# Nanobody changes against a Sulfurimonas DUF255 domain-containing protein

Target sequence, possibly one domain of the protein: MKFLLSIVMLIATLSANFNWPSDYEAALSQAKAQKKDVYLFLGSEYCKYCEKFENEILSREDVLKKLKKKYVLIYLSRDIDDIPSHLETKPVPRHYFLNYKGEIIYTTIGYRSFEGFNELLNEVDEAKKD

Starting nanobody: QVQLVESGGGSVQAGGSLRLSCAASGNISSFFLMGWFRQAPGKEREGVAALITRDGPTYYADSVKGRFTVSLDNAKNTVYLQMNSLKPEDTALYYCAASFDFRANKPFKEEFYQYWGQGTQVTVSA

Here is the predicted structure of the unmutated complex.
Amino acid sequence: MKFLLSIVMLIATLSANFNWPSDYEAALSQAKAQKKDVYLFLGSEYCKYCEKFENEILSREDVLKKLKKKYVLIYLSRDIDDIPSHLETKPVPRHYFLNYKGEIIYTTIGYRSFEGFNELLNEVDEAKKD
Amino acid sequence: QVQLVESGGGSVQAGGSLRLSCAASGNISSFFLMGWFRQAPGKEREGVAALITRDGPTYYADSVKGRFTVSLDNAKNTVYLQMNSLKPEDTALYYCAASFDFRANKPFKEEFYQYWGQGTQVTVSA
């Protein structure tokens, strides 16, 4: 139990501090209780554009604050997690905006810049008025 | 480069049936939404039927509901439109289209469809 071993393992095993919940049913229950929708980010363990989005956009405090006002946040990895069948698709990264029942309000693929992600959030706000 | 190729169009008498096929050159499960659109002479193109390529709902225009069925065969990389009880007003050029995106309550918003076939003609005579 040496601090040196922890540092080596940290360098070798951790490239990002992306730590979102991954329990889908818990996310839906929490969204219902808090009267929020769900933002589900679908990625994979070796997806460079997923990692880029996580590190550059979803790590930002201003983005997280904006998201948490309206959404319960969840991350699912196609390689590790069980994906609900209606949400399972091949292209990643994928953004899902769900109501508390798990029904899709809006979905799209791809990396988004900061400006692009803010535009996406605005498009979803418009879709909710449908 | 993704290509969508429609086939199965033709002429049929009112009350008849046709089955349209849309073959994709890429993996069709990479798209989220597949749609059928049609354009009659002198009219704007309109959505006809759409499906989510995974377990999900199908969508139909009111004018075809109960008569048309959209389906997917992943193994053949093909989407179908089964058209029964055809009417002269179903006469149109029918397009297959594909999307990576989906917006609830607007399955026929053309701006969401990135890929389009060239169309297949359906002519229904009285």

The site comprised the target's S85–P91 loop, strand residues R94, Y96 and I105–I109 with neighbouring I104, and the end of a helix around A127 and D130. The nanobody's CDR3 paired with the strand backbone, while CDR1 and CDR2 reached the loop. Numbering is sequential along each chain, not an antibody scheme. All structures and binding effects here were computed, and none was measured.

Each round was compared with the working design, the best so far. Changes always name nanobody residues.

## Round 1: R54H + F102Y

R54H + F102Y was predicted to bind far worse. In CDR2, R54 had hydrogen-bonded to the backbone of target E88. In CDR3, F102 had rested against target I104 and paired its backbone with target T107. Histidine's shorter reach or tyrosine's added hydroxyl might have interfered, but the variant could not be placed reliably.

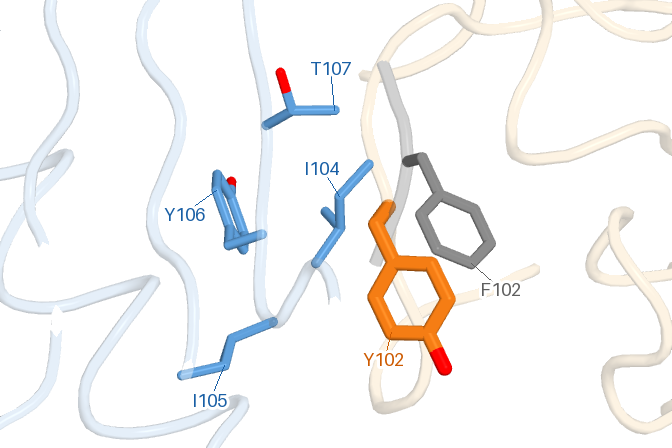
F102Y near target I104–T107, with the old side chain gray, the new one orange and target residues blue. Throughout, dashed lines are the polar contacts of just the one model drawn; only those that persist from model to model count as bonds in the text.

## Round 2: F32Y + N105F

F32Y + N105F was predicted to destabilize the complex greatly. F32 in CDR1 had nestled among target R94, Y96, I104 and T107, while N105 in CDR3 only grazed target D130. Both replacements added bulk, but with the binding geometry uncertain, neither could be singled out.

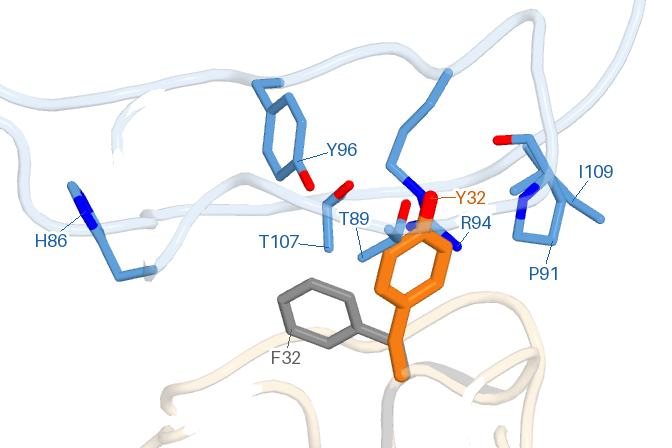
F32Y, laid onto the earlier design's pose, near target R94, Y96 and T107.

## Round 3: N27G + R103H

N27G + R103H was predicted to be strongly deleterious. N27 in CDR1 had no lasting contact, whereas R103 in CDR3 lay along target Y106 and A127 and formed a salt bridge with D130. No dependable pose emerged. Histidine, shorter and mostly uncharged, would probably lose that bridge, though glycine could also have loosened CDR1.

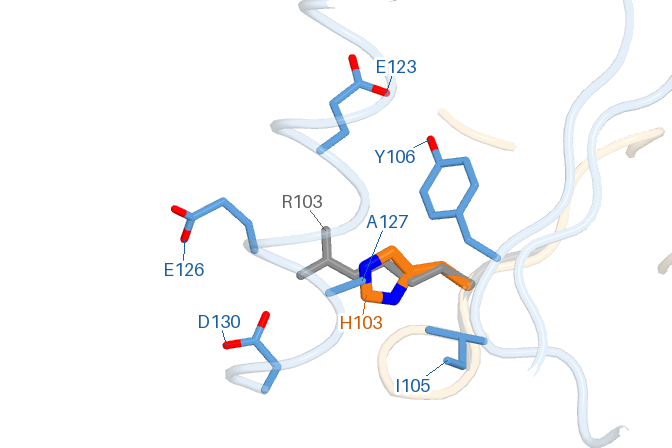
R103H near target Y106, A127 and D130.

## Round 4: D101R + F102Y

With D101R + F102Y, the nanobody was predicted to bind much worse. D101 in CDR3 had hydrogen-bonded to target T108, and arginine reversed its charge and added length beside the paired backbones. The new contacts were unresolved. F102Y had now appeared in two unfavorable pairs, but never alone.

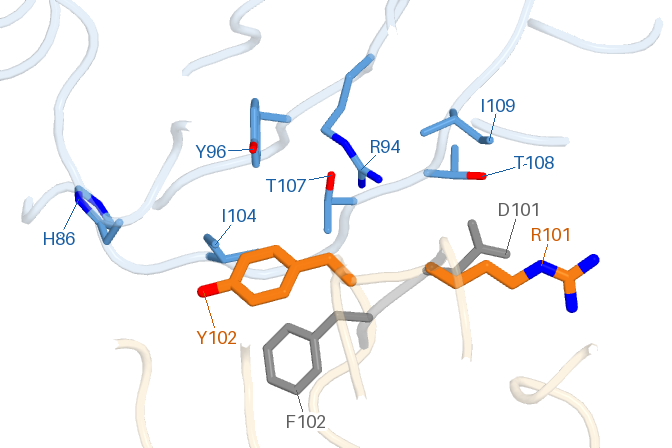
D101R + F102Y, laid onto the earlier design's pose, near target I104, T107 and T108.

## Round 5: D55I + N105A

D55I + N105A was predicted to destabilize the complex substantially. In CDR2, isoleucine gave up aspartate's hydrogen bond to target S85 and leaned on H86 instead, while the new alanine touched target D130. Nanobody R54 traded its backbone partner, target E88, for S85 and gained a salt bridge with E88. Nanobody F32 shifted from target R94 and Y96 toward E88, a displacement that may have outweighed the new bridge.

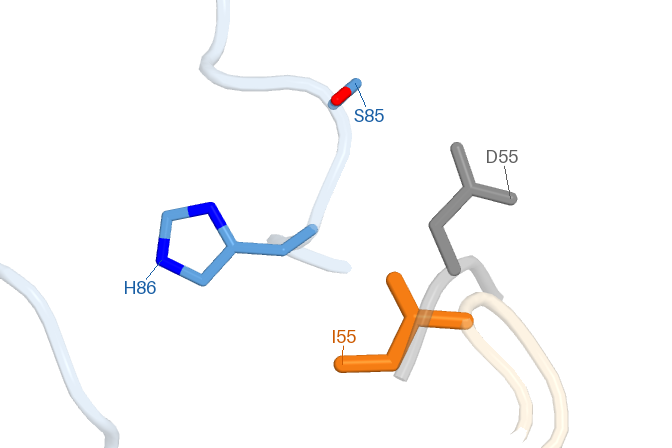
D55I near target S85 and H86.

## Round 6: S30D + F100Y + D101N

S30D + F100Y + D101N was predicted to bind better and became the working design. D30 in CDR1 still touched target P91. Y100 in CDR3 kept its ring against target P91 and I109 and its backbone hydrogen bond to R94, and N101 retained the hydrogen bond to target T108. The similar shapes plausibly preserved the fit, but the unchanged contacts did not explain the gain or assign it to one change.

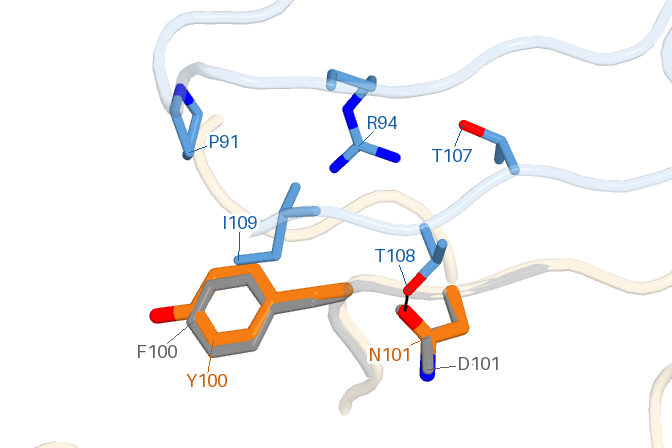
F100Y + D101N near target P91, R94, T108 and I109.

## Round 7: L33I + E110P

L33I + E110P was predicted to be highly deleterious. Neither L33 in CDR1 nor E110 in CDR3 had consistently touched the target, and the variant's placement was uncertain. A branch nearer the backbone, or proline's rigid ring, may have altered the loops' shape.

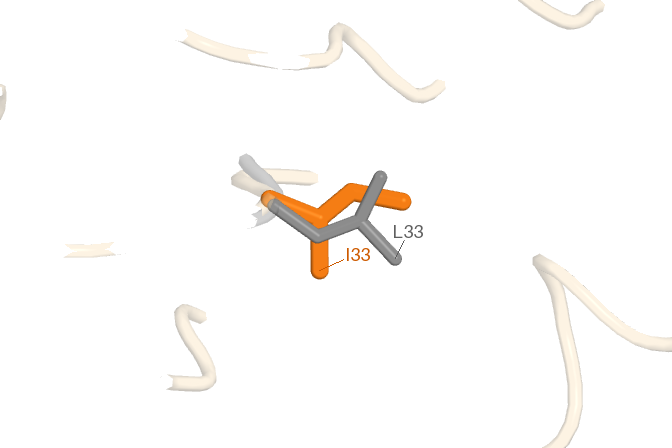
L33I, with no target residue close enough to be drawn.

## Round 8: F32Y + R103H

The pair F32Y + R103H was predicted to bind far worse. F32 had sat against target Y96, I104 and T107, and R103 had bridged to target D130. As in round 3, a variant with histidine at 103 had no trustworthy pose, which strengthened the case for arginine without isolating it.

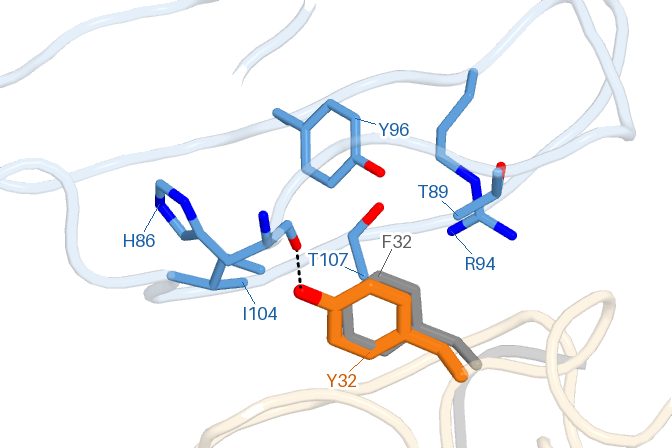
F32Y near target Y96, I104 and T107.

## Round 9: R54V + P57T

R54V + P57T was predicted to stabilize the complex, and both changes were carried forward. R54 had touched target H86 and hydrogen-bonded to T89 and the E88 backbone; valine simply fitted against all three. Position 57, also in CDR2, stayed clear of the target. Nanobody D55 lost its bond to target S85, while nanobody R103 gained one to the target E126 backbone. A compact nonpolar group may have suited this loop, or removing proline may have let CDR2 settle.

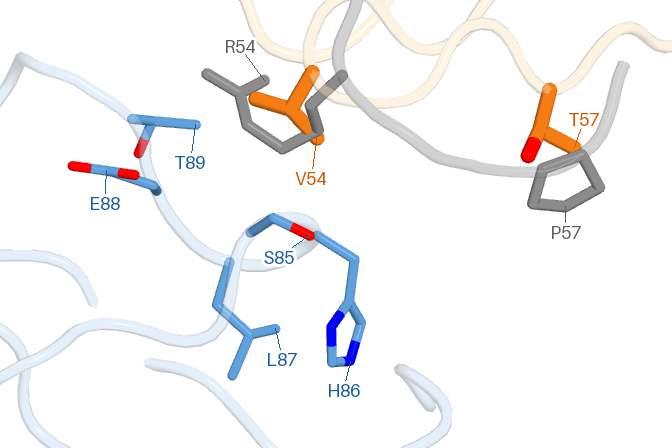
R54V + P57T near target H86, E88 and T89.

## Round 10: K106R + E111G

K106R + E111G was predicted to be strongly deleterious. In CDR3, arginine turned lysine's simple contact with target D130 into a salt bridge, and position 111 remained out of contact. However, nanobody F32 and V54 both lost target T89. Glycine's flexibility may have unsettled the binding loops.

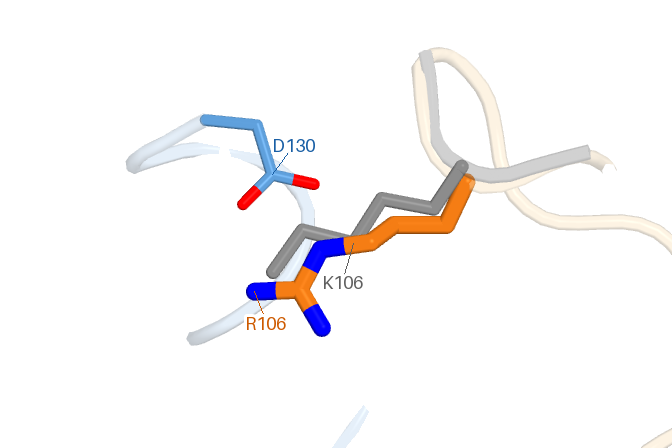
K106R near target D130.

## Round 11: L33I + E111G

L33I + E111G was predicted to destabilize the complex severely. Neither position held a steady target contact before or after, yet nanobody F32 lost target R94 and Y96, and nanobody F102 lost target I104. Both changes had appeared in earlier unfavorable pairs, suggesting that L33, E111 or both supported the interface indirectly.

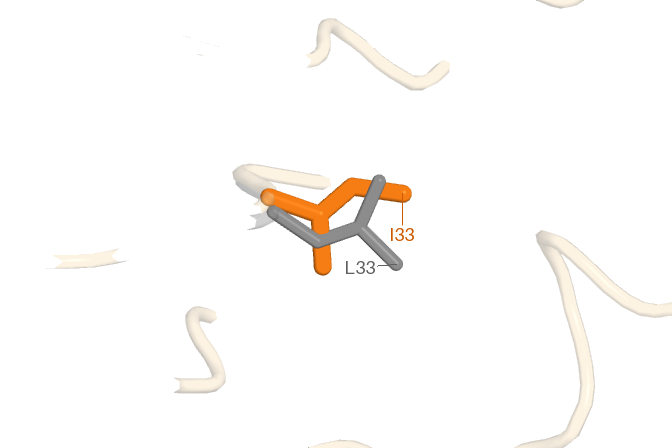
L33I, with no target residue near enough to show.

## Round 12: V54G + A104P

V54G + A104P was predicted to bind much worse. Glycine replaced valine's contacts along the target loop with a backbone hydrogen bond to E88. In CDR3, proline touched target I104 and I105 but lost alanine's backbone pairing with I105, as expected for a residue without an amide hydrogen. Nanobody F32 also lost target T89, while nanobody N105 gained a bond to the target D130 backbone. Either change could account for the decline.

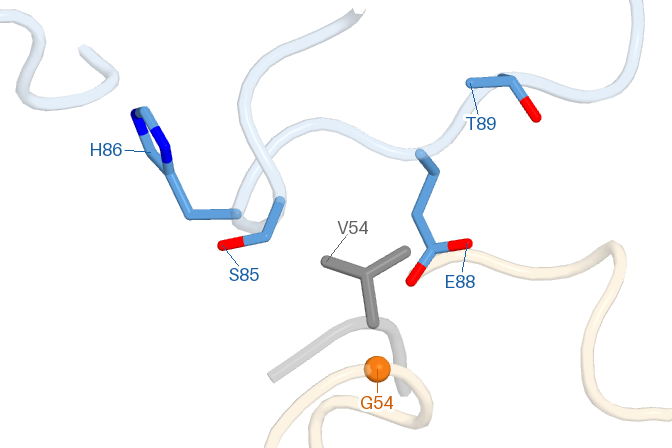
V54G near target H86, E88 and T89.

## Round 13: K106R + F108L

K106R + F108L was predicted to be about neutral and was not kept. Arginine again formed a salt bridge with target D130. Position 108 in CDR3 had no steady contact with either side chain, but nanobody F112 lost target Y106, possibly offsetting the bridge. This tolerance of K106R pointed toward E111G as the liability in round 10.

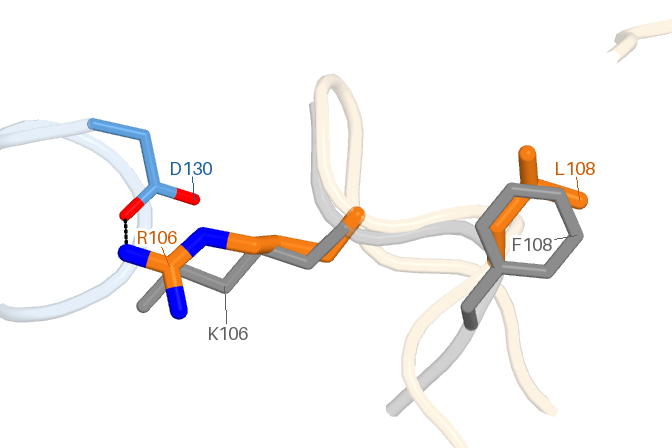
K106R + F108L with target D130.

## Round 14: F32M + F102L + N105D

F32M + F102L + N105D was predicted to destabilize the complex greatly. Both phenylalanines had met target I104 and T107, and N105 had touched target D130. The model gave no credible arrangement, but losing flat aromatic surfaces and placing an acid beside another were both plausible costs.

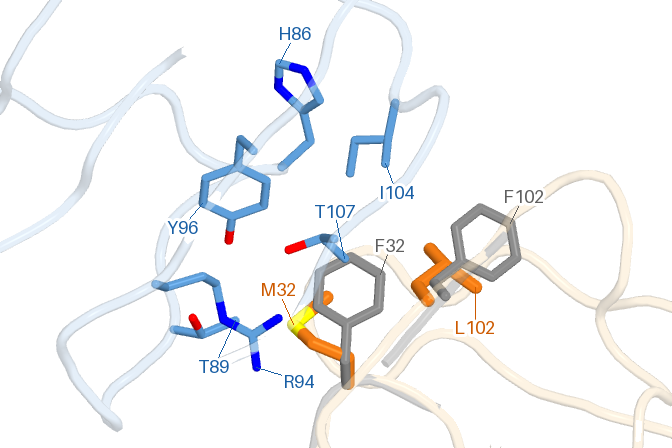
F32M + F102L, laid onto the earlier design's pose, near target Y96, I104 and T107.

## Round 15: N101L + R103Y + A104V

N101L + R103Y + A104V was predicted to bind far worse. Leucine could not reproduce asparagine's side-chain hydrogen bonding at target T108, tyrosine lacked the charge for target D130, and valine added bulk at the pairing with target I105. These explanations remained inferences, since the pose was unreliable.

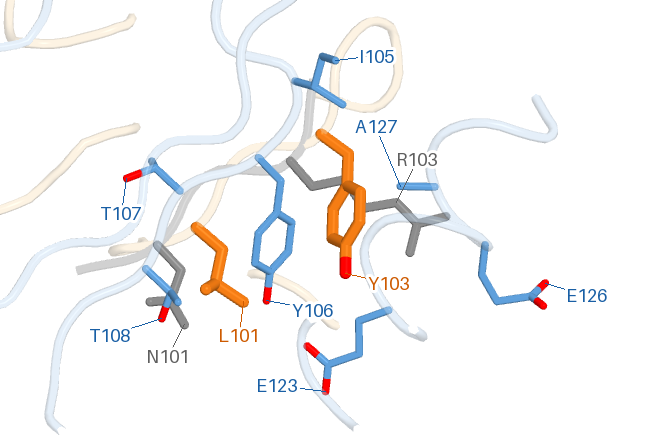
R103Y + N101L near target Y106, T108, E126 and A127.

## Round 16: F32Y + F112M

F32Y + F112M was predicted to bind about as well as the working design, which stayed unchanged. Tyrosine kept target T89, I104 and T107, lost R94 and Y96, and hydrogen-bonded to the H86 backbone. In CDR3, methionine preserved phenylalanine's contact with target Y106. Nanobody K106 gained a salt bridge with target D130, and nanobody R103 lost its bond to target E126. F32Y was thus tolerated here, so it need not have caused the declines in rounds 2 and 8.

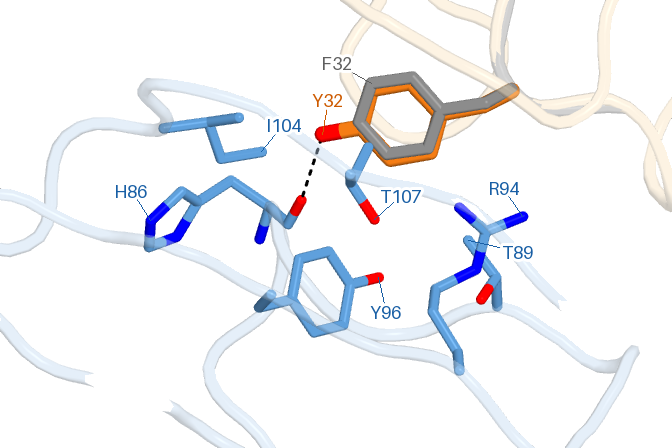
F32Y near target H86, T89, I104 and T107.

## Round 17: K106R + F112E

K106R + F112E was predicted to be beneficial and was adopted. Like lysine, arginine touched target D130, this time without a salt bridge. Glutamate kept the contact with target Y106 and added a hydrogen bond to it, despite lying near the like-charged target E123. Nanobody R103 lost its bond to target E126. The bond to Y106 was a plausible source of the gain, although F112E was never tested alone.

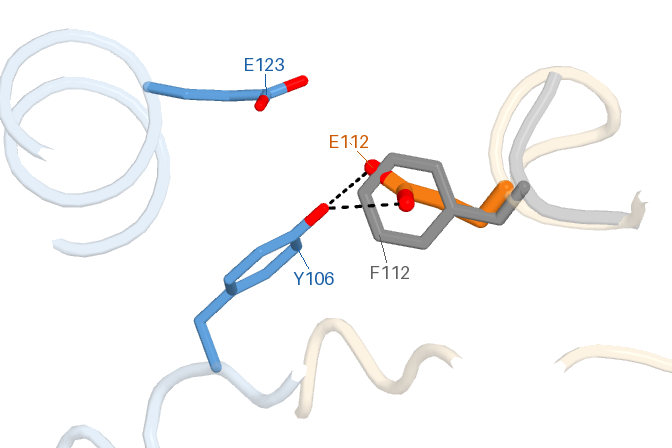
F112E near target Y106 and E123.

## The resulting design

The best design overall carried S30D + R54V + P57T + F100Y + D101N + K106R + F112E. It was predicted to bind far better than the starting nanobody, with a confidently modelled interface.

Final sequence: QVQLVESGGGSVQAGGSLRLSCAASGNISDFFLMGWFRQAPGKEREGVAALITVDGTTYYADSVKGRFTVSLDNAKNTVYLQMNSLKPEDTALYYCAASYNFRANRPFKEEEYQYWGQGTQVTVSA

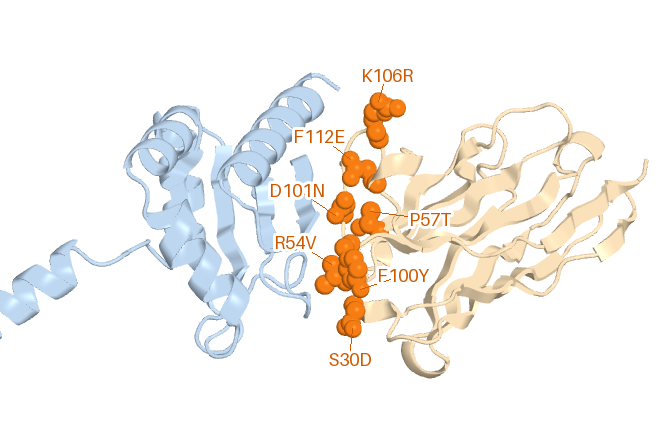
The final complex, with the target pale blue, the nanobody pale orange and side chains that differ from the start as orange spheres.

## What this target wants from a binder

The predictions favored a CDR3 whose backbone paired with target T107 and I105 through nanobody F102 and A104. Around that pairing, they favored an aromatic ring at nanobody 100 against target P91 and I109, a small hydrogen-bonding side chain at 101 for target T108, and arginine at 103 for target D130.

Elsewhere, the favored nanobody had an aromatic residue at 32 between the target's loop and strands, a compact valine at 54 against target H86, E88 and T89, and a hydrogen-bonding partner at 112 for target Y106. Extra salt bridges did not by themselves bring better predicted binding.

The predictions argued against proline at nanobody 104, replacing R103 or F102, and changing L33 or E111, even though those last two made no steady target contact. Every round combined changes, so these single-position preferences remain inferences.